Interviewer: Which surface of the flagellar protein FliT, from Castellaniella sp., does this 83-residue minibinder cover?

The target: MNSPTHASAPSSPIPEARTLLQYQNIALLSGKMLSLARTYQWDDLLGVYGHYAEAVHDLKDLPSTAPANQHQTRRLLHRTLEHDARLRALLNPEIARLGHLLGHDRRKKSLLRQYGAPQPTPLA

The starting binder: MITLKEFKKKLKKLLKELRKASPDSEDEEDKKEALRQYLIISYIAKNIGLPLYEIISGNPEEREEFEDEFDEFEEEIKKKEKK

In silico complex, binder last:
């Protein structure tokens, strides 16, 4: 009895379906991020990351996965983790390449430090 | 960890400062673009696992696998920041 009279909008009386749909959306967004990274669309990637992070945050307000949906939820989480791992594999070399390129500009290093960006490791 | 909104605000401010400080040449524009991309990609790489970890905390089977991978990523970032 979790106050169905107040908390939820009445438009979705099947909370487990909403939770499963949100896992599907999260997996879709992670796949879109991976696709954008493969084509070097960094601005679009940042935008989709925002939607991804919001979707994950919103999931916290939804009920836990019902037992009947646990297998499908696990598959969606594994797909999301796979997209995440592949995305990081694409991002890490680009971070290293750009970090090395930028390491020869002292003024830009100072600005990176001032604004709290990750401090590049010296390549010496 | 900063929010996406805070990151975007800081990024815009940094790029404005760079435009003031750098001559307008094609080589300098390429370097400003490289810095912008570096910051965007670095922000995403640092934070991509954190929202997903919050989901998995209620699923013990997936939490252990994700925590090991996430901890390795965090340690790598910490080493770079401490240097």
């Amino acid at each position: 009895m979790n106050s169905p009279t107040h908390a939820s909008a009445p438009s979705s009386p099947i909370p487990e379906a909403r939770t499963l749909l949100q896992y599907q959306n999260i997996a879709l967004l992670s796949g879109k991020m991976l696709s954008l990274a493969r084509t070097y669309q960094w601005d679009d990637l940042l935008g989709v990351y925002g939607h991804y992070a919001e979707a994950v945050h919103d999931l916290k307000d939804l009920p836990s996965t019902a037992p009947a949906n646990q297998h499908q939820t696990r598959r969606l989480l594994h797909r999301t983790l796979e997209h995440d791992a592949r995305l990081r594999a694409l991002l890490n070399p680009e971070i290293a390449r750009l970090g090395h390129l930028l390491g020869h500009d002292r003024r830009k290093k100072s600005l990176l430090r001032q604004y709290g960006a990750p401090q590049p490791t010296p390549l010496a | 960890m900063i929010t996406l909104k805070e990151f975007k605000k800081k990024l815009k401010k940094l790029l404005k400062e760079l435009r003031k400080a750098s001559p307008d040449s094609e080589d300098e524009e390429d370097k400003k673009e490289a810095l912008r991309q570096y910051l965007i990609i670095s922000y995403i790489a640092k934070n991509i696992g954190l929202p997903l970890y919050e989901i998995i905390s209620g699923n013990p089977e997936e939490r252990e696998e994700f925590e090991d991978e996430f901890d390795e990523f965090e340690e790598e970032i910490k080493k770079k920041e401490k240097k």

Designer: A long, mostly hydrophobic stretch of helices. The binder's second helix lies along target W42, L46, Y49 and V56, and against L91, I95, L98 and L102. All structures and outcomes here are computed, so experiments might tell a different story.

Interviewer: Each trial is compared with the baseline, the best design so far. What does I40Y/K80E do to affinity?

Designer: It reduces predicted affinity. Binder I40, on helix 2, rests on target W42 and L46; tyrosine trades W42 for D43. On helix 3, E80 gains a hydrogen bond to target N92, but binder F7, S42 and L52 lose contacts. Neither swap can be blamed alone.

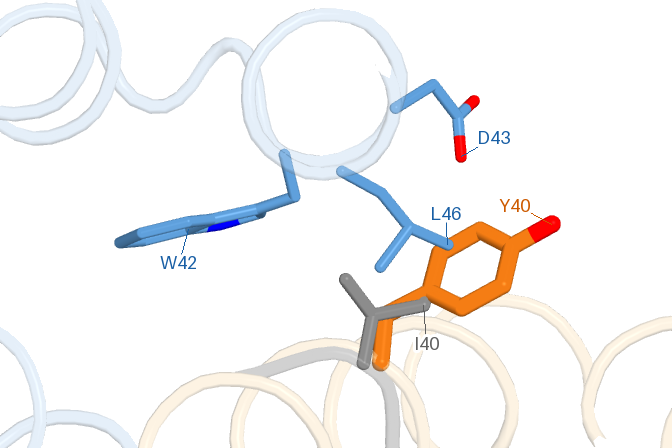
I40Y, with the old side chain gray, the new one orange, and target W42, D43 and L46 blue. Dashes in these pictures mark polar contacts in a single prediction; a bond that most other predictions lack is treated as absent in the text.

Interviewer: Is I44Y enhancing, neutral or detrimental?

Designer: Strongly detrimental in the prediction. Binder I44 nestles against target L45, L46 and L91. With tyrosine, no reliable pose emerges, so there are no new contacts to read. Presumably this leucine cluster has no room for a large ring with a polar tip.

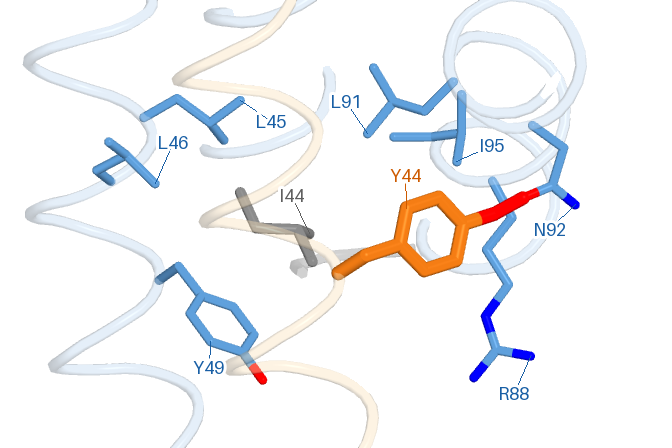
I44Y amid target L45, L46, Y49 and L91.

Interviewer: Is I40M likely to strengthen binding?

Designer: No, it is predicted to be neutral. Methionine, flexible and hydrophobic, keeps target W42 and L46 and also reaches D43, so it seems to do much the same job as isoleucine.

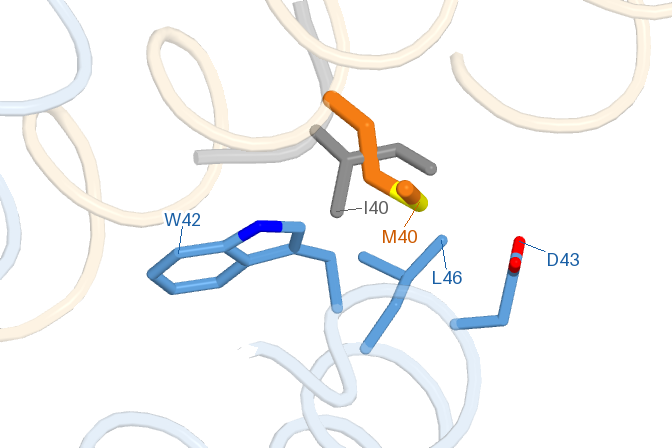
I40M beside target W42, D43 and L46.

Interviewer: Is the I41Y variant a stronger binder than the baseline, or a weaker one?

Designer: A weaker one, as modelled. Binder I41 meets target W42, L91, E94 and I95. Tyrosine keeps these and adds L98, while neighbouring binder I40 loses target W42. The ring may crowd the site: touching more need not mean fitting better.

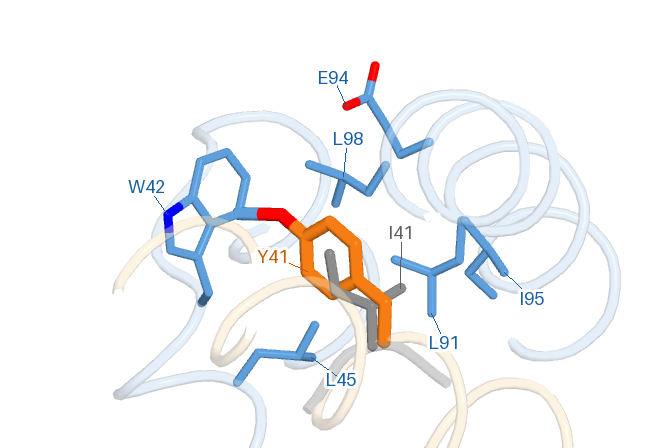
I41Y among target W42, L91, E94, I95 and L98.

Interviewer: Is E17N predicted to improve on the baseline?

Designer: No, it is roughly equal. Binder E17, on helix 1, only grazes target Y115, and asparagine makes no lasting contact. There is apparently little to lose.

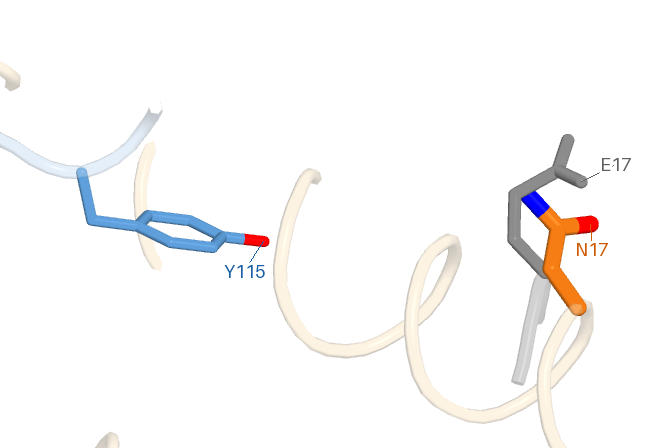
E17N near target Y115.

Interviewer: What does E28D do to affinity?

Designer: It leaves predicted affinity about where it is. Binder E28 forms salt bridges with target R107 and K108, but also lies near the negative D105. The shorter aspartate engages none of them, so lost attraction and relieved repulsion may cancel.

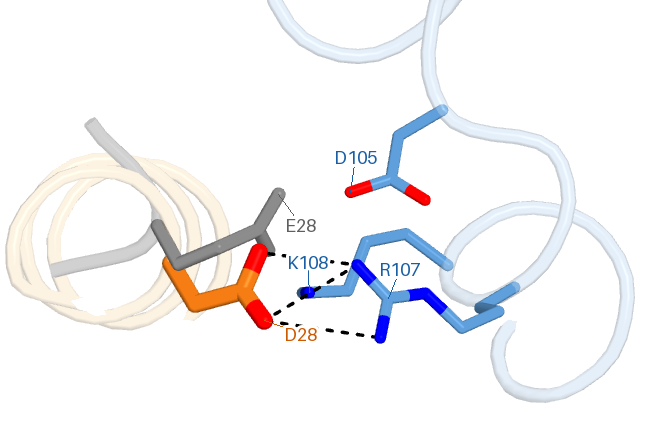
E28D with target D105, R107 and K108.

Interviewer: How would you classify I40V/A45G?

Designer: Neutral, by the prediction. Valine still reaches target W42 and L46, while glycine only brushes target L91, which the alanine's methyl group rests against. Helix 2 seems to tolerate this trimming.

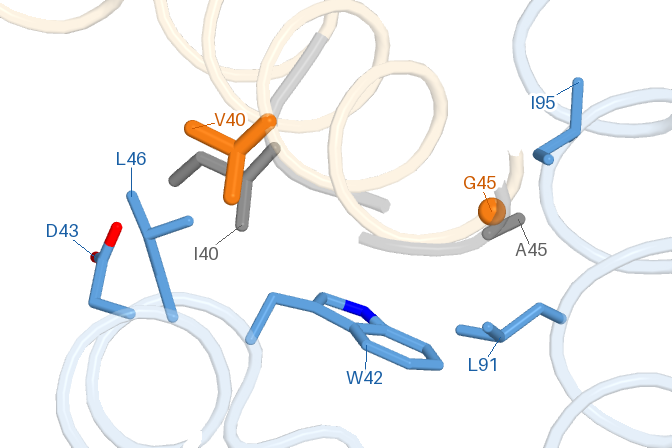
I40V/A45G against target W42, L46 and L91.

Interviewer: Is Y43I likely to strengthen binding?

Designer: No, it is expected to weaken it. Binder Y43 lies against target Y49. Isoleucine gives that up, merely skims target A117, and the binder shifts position. The contact between the rings may help seat helix 2.

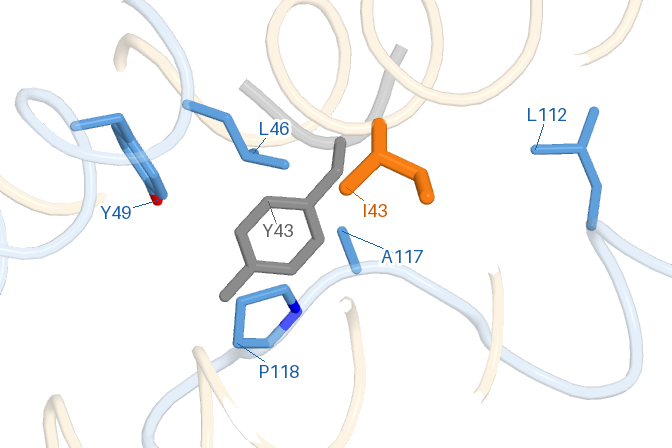
Y43I with target L46, Y49 and A117.

Interviewer: Does P51Q make a stronger binder or a weaker one?

Designer: A stronger one in the model, and it replaces the starting design as the baseline. Binder P51 touches target Y52, A53 and V56. Glutamine keeps A53 and V56 and hydrogen-bonds to the A53 backbone. That bond may explain the gain, as may removing a proline, which tends to distort helices.

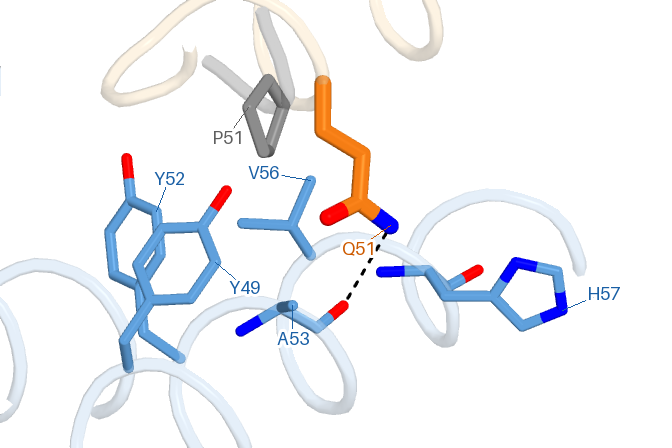
P51Q beside target Y52, A53 and V56.

Interviewer: Is N47M predicted to improve on that baseline?

Designer: No, they are about level. Methionine settles against target Y49, which the asparagine hardly reaches, but binder I44 loses target Y49 and L91. One contact may come at the expense of others.

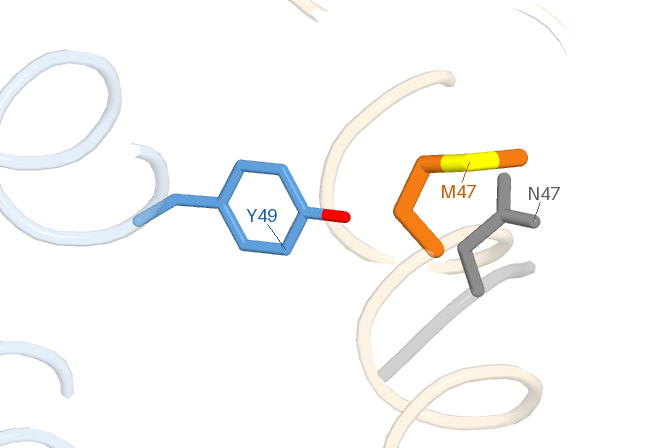
N47M next to target Y49.

Interviewer: What does I41L/G49L do to affinity?

Designer: Very little, as computed. Binder L41 keeps target W42, E94 and I95 but loses L91. Binder G49 only skirts target Y52 and D84, whereas leucine leans on R88. The pose shifts, and gains and losses seem to balance.

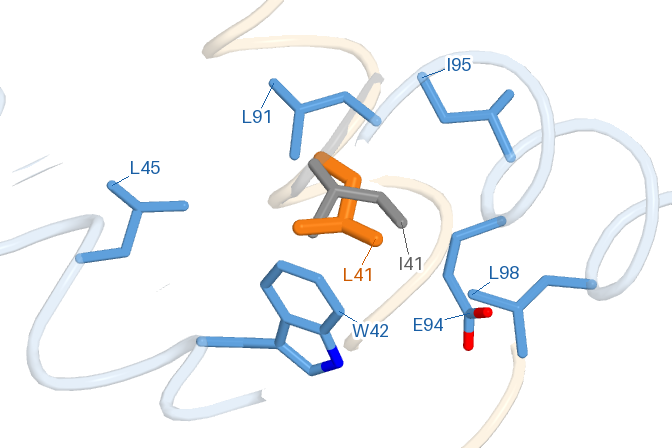
I41L among target W42, L91, E94 and I95.

Interviewer: Is L35V enhancing, neutral or detrimental?

Designer: Neutral in the model. Valine retains the leucine's contact with target L102 and adds K108 and L112. Either hydrophobic side chain appears adequate on this part of helix 2.

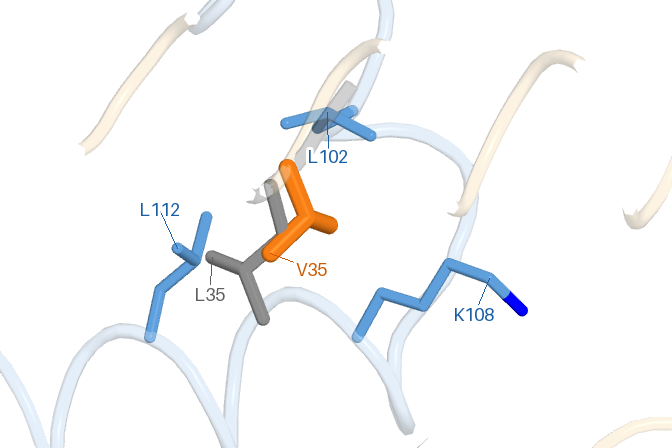
L35V against target L102, K108 and L112.

Interviewer: Is K10R/L35V likely to strengthen binding?

Designer: No, predicted binding is much the same. Binder K10, on helix 1, has no regular partner, and arginine only grazes target Y115, probably too lightly to matter. V35 again meets target L102 and K108.

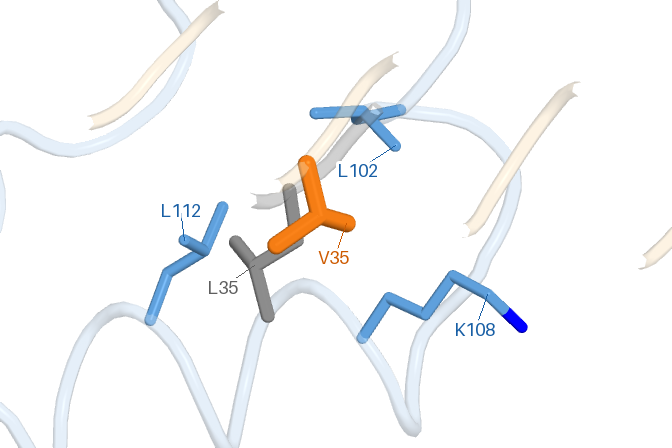
L35V, from K10R/L35V, with target L102, K108 and L112.

Interviewer: Is the L4S variant stronger or weaker?

Designer: Neither; it is predicted to bind equivalently. Binder L4 covers target L46 and Y49. Serine keeps only Y49, but binder F7 and Y43 now touch L46, perhaps compensating.

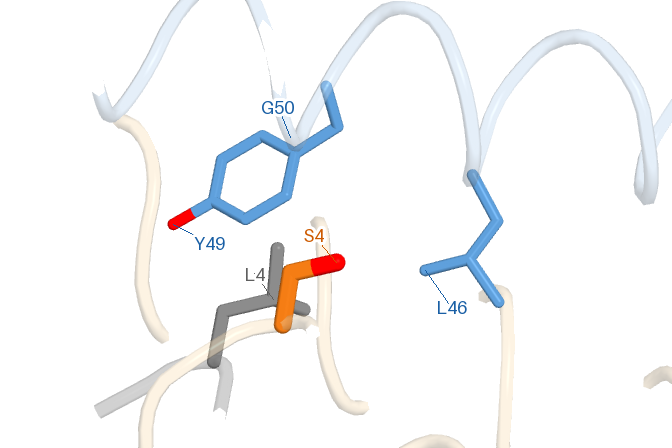
L4S near target L46, Y49 and G50.

Interviewer: Is E65Y a predicted improvement?

Designer: No, it is roughly equal. Binder E65, on helix 3, hydrogen-bonds to target Q70 and forms a salt bridge with R74. Tyrosine instead lies against target R74 and H78, hydrogen-bonding to the histidine. That looks like an even exchange.

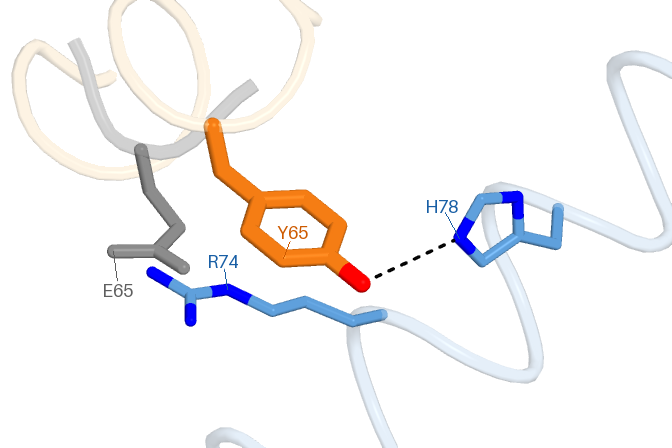
E65Y by target R74 and H78, with the old binder laid onto the new pose.

Interviewer: What does A34V/I48A do to affinity?

Designer: It raises predicted affinity, and both swaps join the baseline. Binder A34 scarcely reaches target L98, L101 and L102, whereas valine sits snugly on them. Binder I48 contacts target M33, Y49, Y52, D84, L87 and R88; alanine keeps Y49 and has a backbone hydrogen bond to Y52. Valine may fill a hydrophobic gap while alanine eases crowding, but neither is tried alone, so the credit can't be divided.

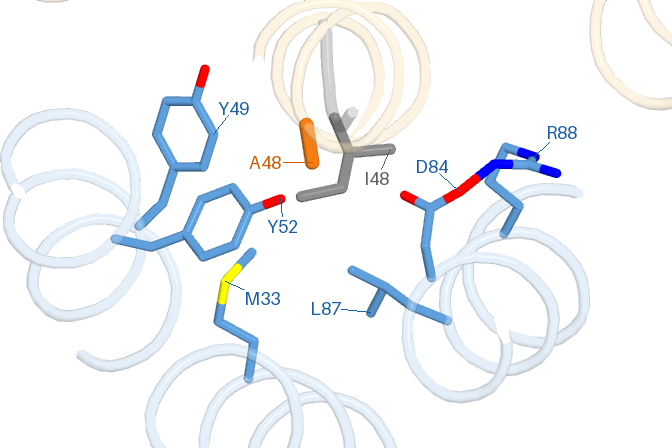
I48A among target M33, Y49, Y52, D84, L87 and R88.

Interviewer: How would you classify L18K/E28D?

Designer: Detrimental, as predicted, so the baseline stands. Binder L18 rests on target L111; lysine loses that and brings a positive charge near target R107. Binder E28 only brushes target K108, and aspartate has no stable contact. Since E28D alone is neutral in the starting design, the lysine is the likelier cause, though the baseline differs.

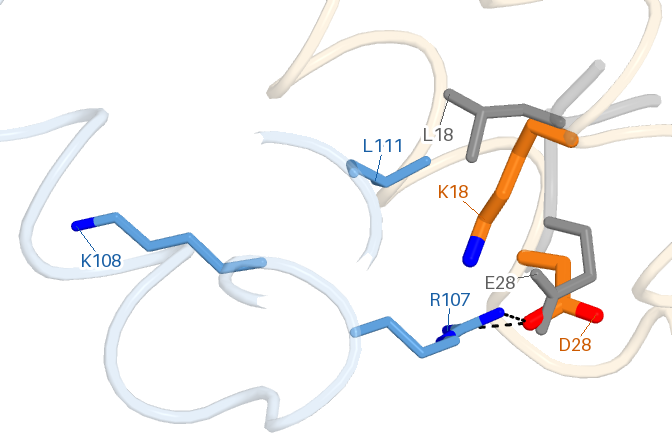
L18K/E28D with target R107, K108 and L111.

Interviewer: Which design comes out best overall?

Designer: The one carrying A34V/I48A/P51Q. It is predicted to bind far better than the start, with a confidently modelled interface.

Its sequence: MITLKEFKKKLKKLLKELRKASPDSEDEEDKKEVLRQYLIISYIAKNAGLQLYEIISGNPEEREEFEDEFDEFEEEIKKKEKK

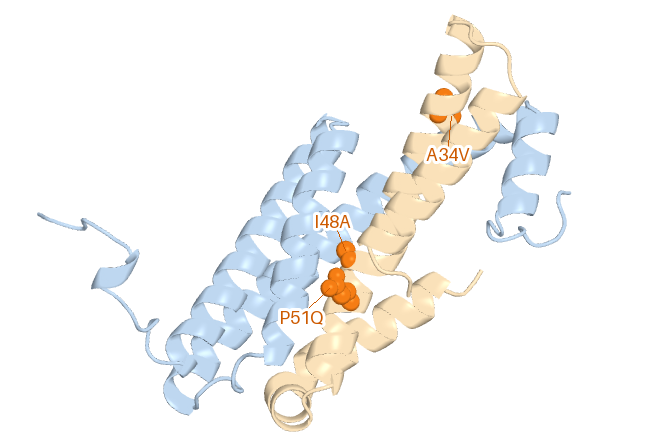
The final complex, with the target pale blue, the binder pale orange, and the A34V, I48A and P51Q side chains as orange spheres.

Interviewer: So what does this target want from a binder?

Designer: The predictions favor a hydrophobic face on helix 2, with carefully sized side chains. Binder I41 and I44 fit the patch around target W42, L46 and L91, aromatic Y43 meets target Y49, and Y38 covers target I95, L98 and L102. They also favor valine at binder position 34 together with alanine at 48, and glutamine at 51, within hydrogen-bonding reach of the target backbone.

In the final model, helix 3 extends the interface: F66, F70 and F73 cover the region around target L77 and L81, while glutamates pair with target R74 and R88. Of these binder residues only E65 is varied, and it tolerates tyrosine. Binder positions 35 and 40 accept valine, and 40 also accepts methionine.

The predictions argue against tyrosine at binder position 41 and especially 44, and against trading the Y43 ring for isoleucine. Less certainly, because each comes with another swap, they disfavor tyrosine at 40 and a positive charge at 18, next to target R107.